Researcher: What surface does this nanobody cover on its target, a low molecular weight phosphatase family protein from unclassified Caldilineaceae?

Target: MHSSPAAPPAVLFVCTLNYYRSRFAHLYFNHLAKGTGLRAESRGLVVDRSRMQGMSYYAGQALQVVGVDVTEGDKRDPVQLTELDIRQAGRLIALCRSEHEPVVAARFPAYWDRFEYWDVLDIDARHTNAALGRDCRRQVERLWMDLRRDIGIG

Starting nanobody: QVQLQESGGGLVQAGGSLRLSCTTSGLTSRILTFSWFRQAPGEEREFVGAIRSSSGSTDYADSVKGRFTISRDNAKNTFYLQMNSLKTEDTAVYYCAASSFINARQPQWVKYWGQGTQVTVSS

Modeller: It covers an N-terminal loop around target Ala10, a loop and strand around Gly90 and Arg91, and helical patches at Asp113 and Asp150. Nanobody numbering runs sequentially along the chain. All structures and binding outcomes here are computed, with no experiment behind them.

Researcher: What does a mutant with Ser55Val in CDR2 and Phe101Leu, Ile102Asn and Lys111Ile in CDR3 do?

Modeller: It is predicted to diminish binding sharply, with no reliable placement on the target. The swaps remove Ser55's hydrogen bond to target Asp113, Phe101's ring between target Ala10 and Leu147, Ile102's side chain against target Arg114, and Lys111's salt bridge to target Asp150. Their effects cannot be separated.

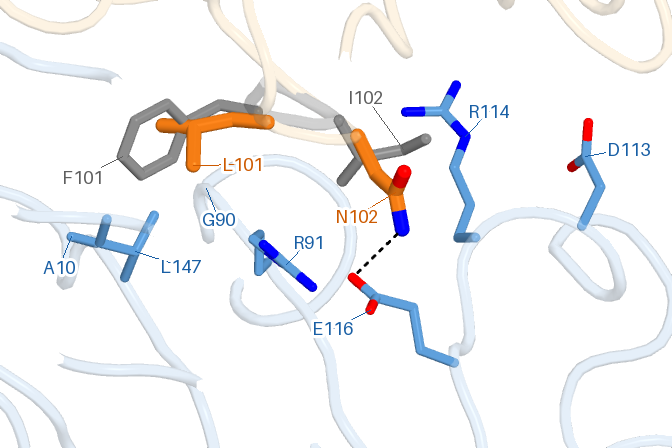
Phe101Leu and Ile102Asn near target Ala10, Arg91 and Arg114, with old side chains gray, new ones orange and target residues blue. These views use one predicted model apiece and draw its polar contacts as dashes; the description keeps to bonds found in a majority of the models.

Researcher: And Arg52Asp with Ser57Asn, both in CDR2?

Modeller: The pair is predicted to diminish binding. Asp52 trades a salt bridge to target Asp113 for one to Arg114, but both Ser55 and position 57 lose their hydrogen bonds to Asp113. The new charge pairing apparently cannot compensate.

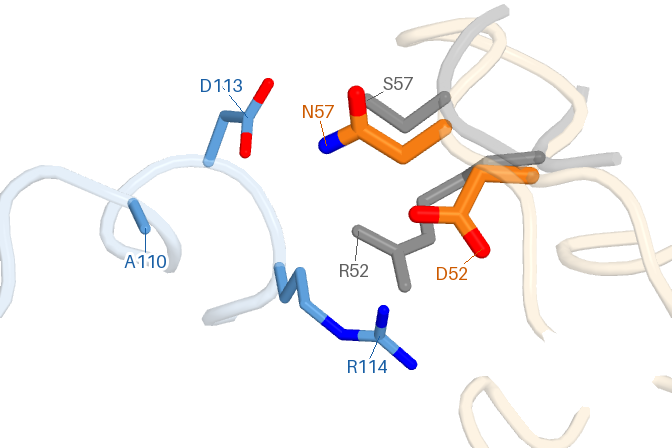
Arg52Asp and Ser57Asn beside target Asp113 and Arg114.

Researcher: What about Arg52His with Ser100Asp in CDR3?

Modeller: Predicted binding diminishes greatly. His52 gives up the salt bridge and only grazes target Arg114. Ser100 hydrogen-bonds to target Asp150, whereas Asp100 puts a negative charge beside it, probably causing repulsion.

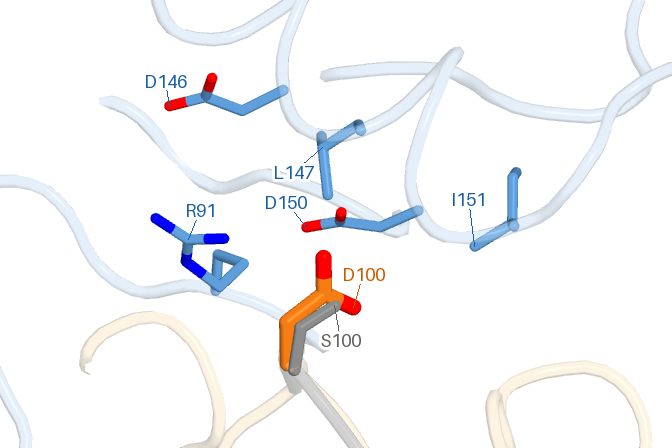
Ser100Asp near target Arg91 and Asp150.

Researcher: How do Asn103His and Trp109Val fare in CDR3?

Modeller: They are predicted to diminish binding severely, leaving no trustworthy pose. Asn103 normally hydrogen-bonds to the target backbone at Gln88 and Gly90, while Trp109 covers target Pro8, Pro9 and Ala10. Valine may be too small for that surface.

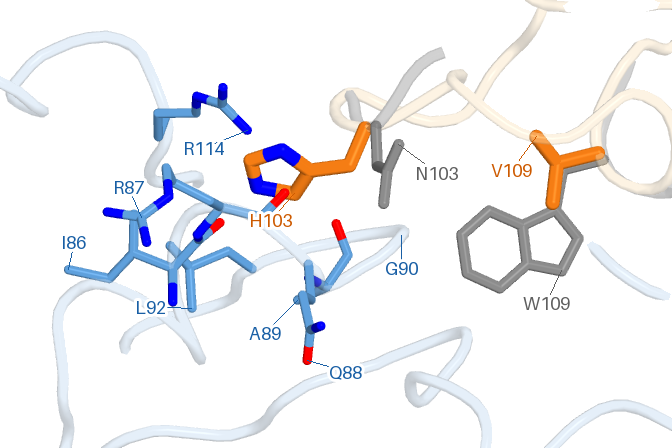
Asn103His and Trp109Val, overlaid on the earlier pose, near target Gln88 and Gly90.

Researcher: What of Ser54Lys in CDR2 with Ser100Pro?

Modeller: This mutant is predicted to boost binding and replaces the starting design as the incumbent. Position 54 makes no lasting contact either way. Pro100 keeps the backbone hydrogen bond to target Arg91 and rests against Asp150 instead of hydrogen-bonding to it. Proline may steady CDR3, though neither swap appears alone.

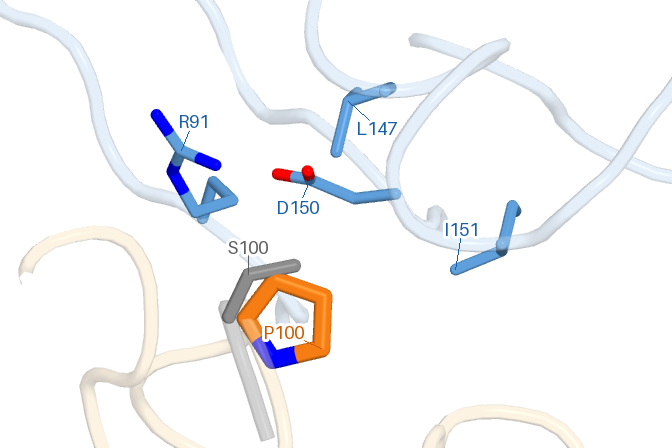
Ser100Pro near target Arg91 and Asp150.

Researcher: Suppose CDR3 takes Ile102Val, Gln106Asn, Trp109Phe and Lys111Ile.

Modeller: Together they are predicted to boost binding, and the incumbent now carries all four. Val102 and Phe109 preserve their predecessors' contacts, and position 106 still just brushes target Pro8. Ile111 leaves target Asp150 for Ile151, a plausible hydrophobic match. Arg52 also regains a salt bridge to target Asp113 that the previous incumbent lacks.

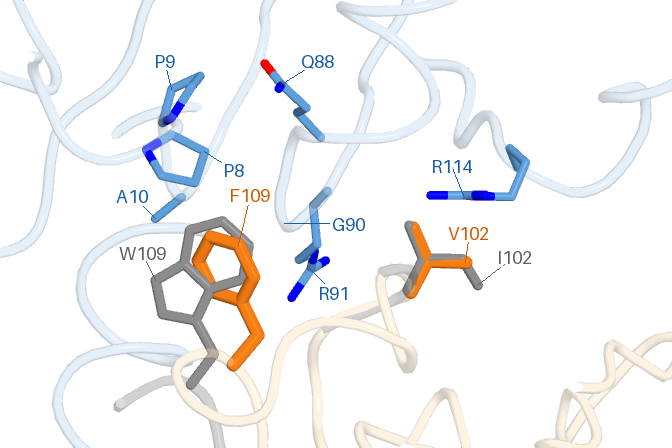
Trp109Phe and Ile102Val near target Pro8, Ala10, Gly90 and Arg114.

Researcher: And Ser57Asn with Gln108Tyr in CDR3?

Modeller: Predicted binding is essentially unchanged, so the incumbent stays. Asn57 keeps the hydrogen bond to target Asp113 here. Tyr108 reaches beyond target Pro8 to Met1, His2 and Ala7, but that tail may be too flexible to reward contact, and CDR2 loses some packing against Asp113.

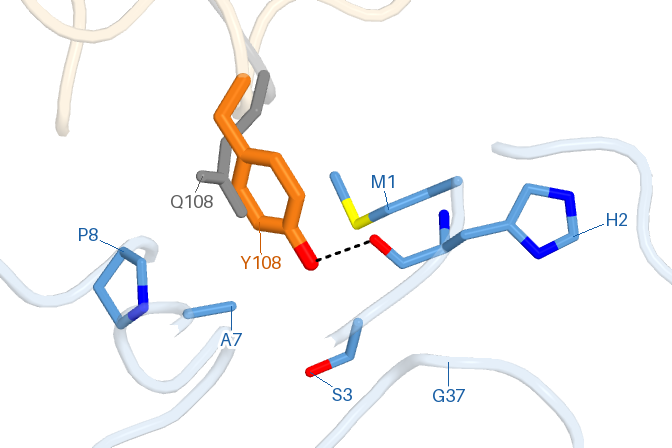
Gln108Tyr beside target Met1, His2, Ala7 and Pro8.

Researcher: What happens with Arg52Leu and Gln108Ala?

Modeller: A boost in binding is predicted, and both swaps join the incumbent. Leu52 lies against target Asp113 and Arg114, sacrificing the salt bridge but removing a positive charge beside Arg114. Nonpolar contact without that repulsion may suit this mixed-charge patch. Ala108 lets go of target Pro8, while Val102 gains contact with target Leu92.

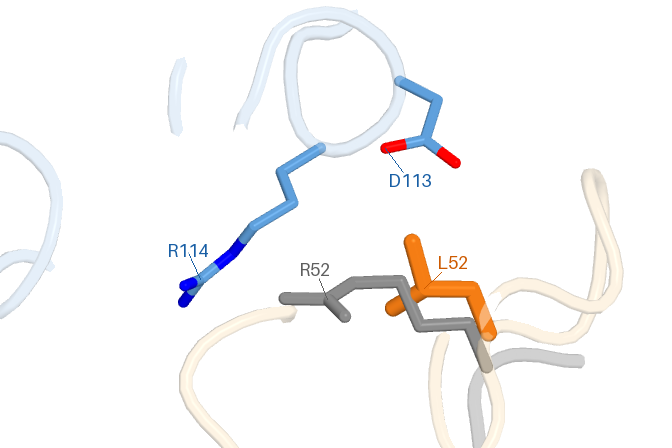
Arg52Leu against target Asp113 and Arg114.

Researcher: How about Ser55Tyr with Tyr112Lys, at the end of CDR3?

Modeller: That is predicted to diminish binding. Tyr55 still touches target Asp113 but lacks serine's hydrogen bond, and Lys112 loses tyrosine's bond to the backbone of target Asp150. Both short-range polar links may matter.

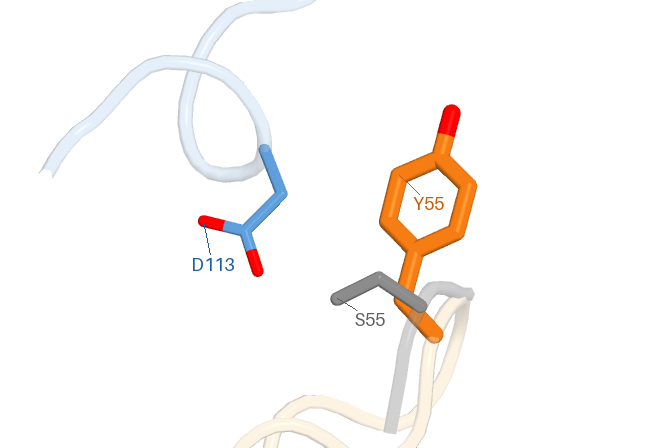
Ser55Tyr beside target Asp113.

Researcher: What do Asn103Ile and Phe109Leu do?

Modeller: They are predicted to diminish binding steeply. Asn103 hydrogen-bonds along the target backbone from Arg87 to Gly90, whereas Ile103, lacking a side-chain amide, merely leans on target Arg114. Leu109 hardly reaches target Ala10 and Gly90, which the phenyl ring covers.

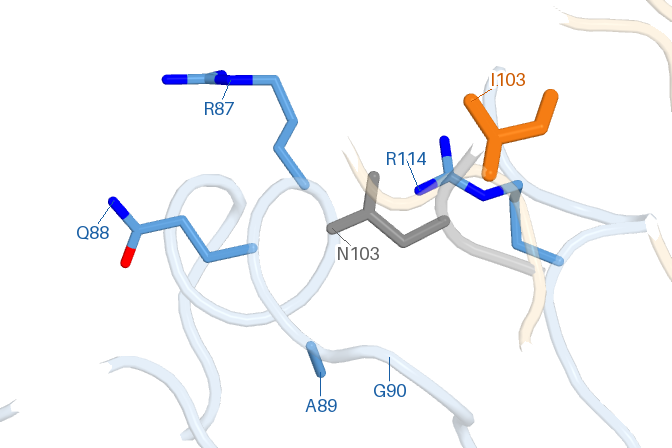
Asn103Ile near target Arg87 through Gly90 and Arg114.

Researcher: And Pro100Leu with Val102Ala?

Modeller: Binding is predicted to diminish. Both backbone hydrogen bonds survive, and Leu100 adds contact with target Ile151. Ala102, however, no longer reaches target Leu92 or Arg114. That lost packing, or a looser loop without proline, could be responsible.

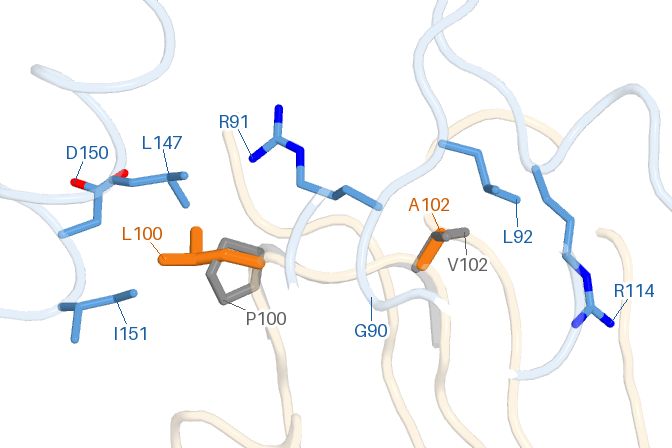
Val102Ala and Pro100Leu near target Leu92, Arg114 and Ile151.

Researcher: What about Phe109Gly and Ile111His?

Modeller: This mutant is predicted to diminish binding heavily. Gly109 has no side chain to cover target Pro8 and Ala10, and His111 drops the contact with target Ile151. Pro100 also loses its bond to target Arg91, suggesting a wider disturbance of CDR3.

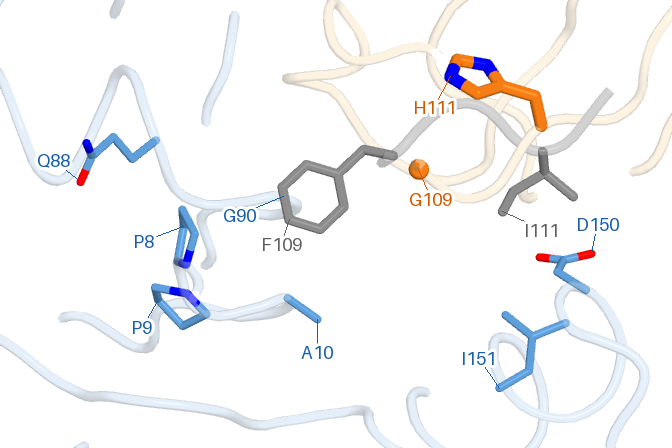
Phe109Gly and Ile111His near target Pro8, Ala10 and Ile151.

Researcher: How does Arg30Tyr in CDR1 do with Phe101His?

Modeller: Predicted binding diminishes drastically, and no dependable pose emerges. Tyrosine cannot supply the incumbent's salt bridge from Arg30 to target Asp150. Histidine is probably too polar for Phe101's largely hydrophobic site among target Ala10, Leu147 and Ile151.

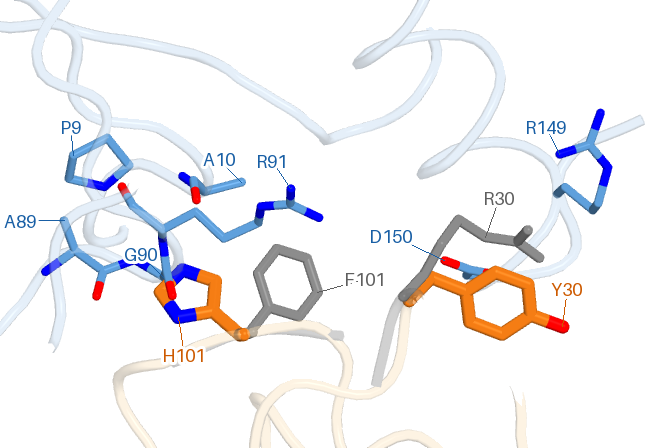
Phe101His and Arg30Tyr, overlaid on the earlier pose, near target Ala10, Arg91 and Asp150.

Researcher: Consider Phe101Leu, Val102Asp, Phe109His and Ile111Ala.

Modeller: These are predicted to diminish binding greatly, again without a credible pose. Each shrinks or makes more polar a hydrophobic CDR3 side chain, and together they probably strip the cover from target Ala10, Leu92, Leu147 and Ile151.

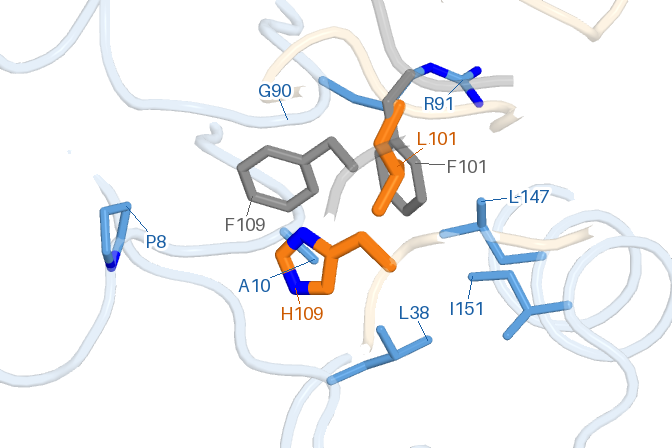
Phe101Leu and Phe109His near target Pro8, Ala10 and Leu147.

Researcher: And Arg30Ser with Leu32Phe, both in CDR1?

Modeller: The prediction is diminished binding. Ser30 avoids the like charge of target Arg149, but reduces the salt bridge with Asp150 to a hydrogen bond and loses contact with Asp146. Phe32 moves from target Arg91 to Arg114. The original arrangement seems to fit better.

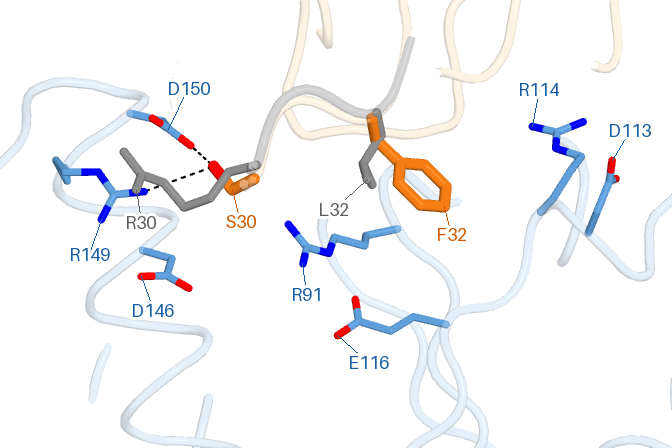
Arg30Ser and Leu32Phe near target Arg91, Arg114 and Asp150.

Researcher: What comes of Ser57Tyr and Phe101Met?

Modeller: They are predicted to diminish binding by a wide margin. Tyr57 loses the hydrogen bond to target Asp113, and Leu52 loses its packing too. Met101 retains only target Gly90 from the ring's contacts, suggesting that shape matters alongside hydrophobicity.

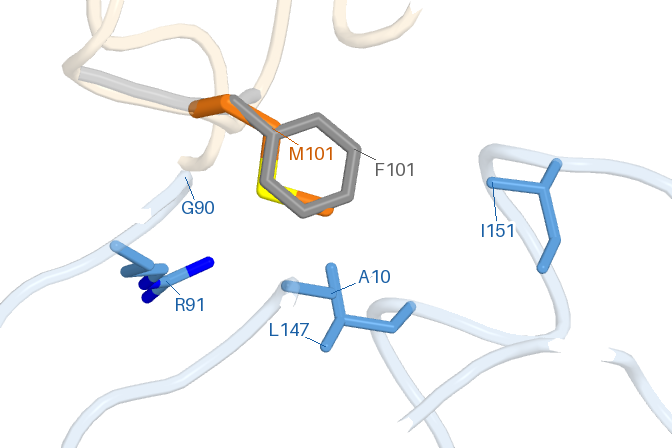
Phe101Met near target Ala10, Gly90, Leu147 and Ile151.

Researcher: And Arg30Lys, Ser55Ala, Phe109Leu and Ile111Gln?

Modeller: Binding is predicted to diminish sharply. Lys30 stays near target Arg149 without bridging to Asp150, and Ala55 cannot hydrogen-bond to target Asp113. Leu109 slips away from target Pro8 and Ala10. Gln111 exchanges target Ile151 for a bond to the Asp150 backbone, apparently too little to compensate.

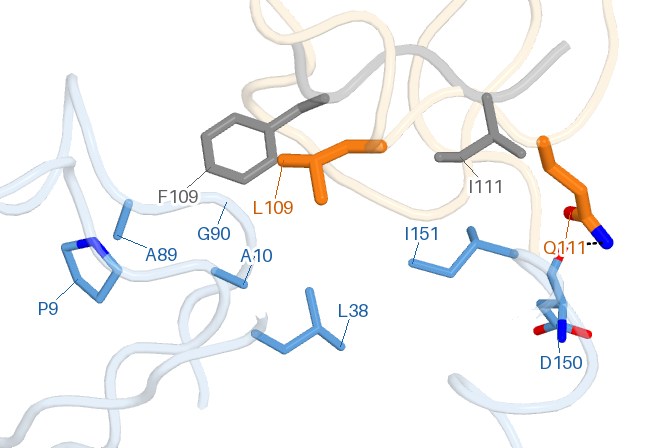
Phe109Leu and Ile111Gln near target Ala10, Asp150 and Ile151.

Researcher: Which design comes out best overall?

Modeller: The incumbent, carrying Arg52Leu, Ser54Lys, Ser100Pro, Ile102Val, Gln106Asn, Gln108Ala, Trp109Phe and Lys111Ile. It is predicted to bind far better than the starting nanobody, with a confidently modelled interface.

Its sequence: QVQLQESGGGLVQAGGSLRLSCTTSGLTSRILTFSWFRQAPGEEREFVGAILSKSGSTDYADSVKGRFTISRDNAKNTFYLQMNSLKTEDTAVYYCAASPFVNARNPAFVIYWGQGTQVTVSS

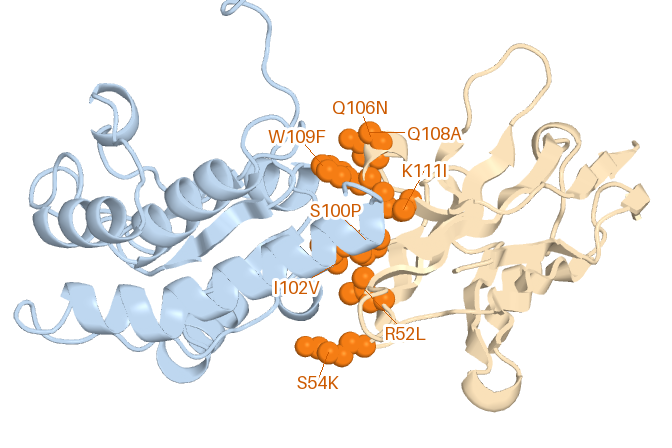
The whole final complex, with the target pale blue, the binder pale orange and side chains that differ from the start as orange spheres.

Researcher: So what does this target want from a binder?

Modeller: The predictions favor a largely hydrophobic CDR3 held by backbone hydrogen bonds, although grouped swaps make each position's role an inference. Binder Phe101 fits between target Ala10, Leu147 and Ile151, and phenylalanine or tryptophan at 109 covers target Pro8 and Ala10. Binder Pro100, Val102 and Asn103 bond along target Arg87 to Arg91, while Ile111 meets target Ile151.

Around that core, they favor binder Leu32 against target Arg91, Leu52 against target Asp113 and Arg114, small hydrogen-bond donors at 55 and 57 for Asp113, and Arg30 and Tyr112 for target Asp150.

They disfavor smaller or polar replacements for the rings at 101 and 109, losing the amide at 103, an acid at 100 and tyrosine at 55 or 57. Extra contact with the target's N-terminal tail shows no predicted benefit.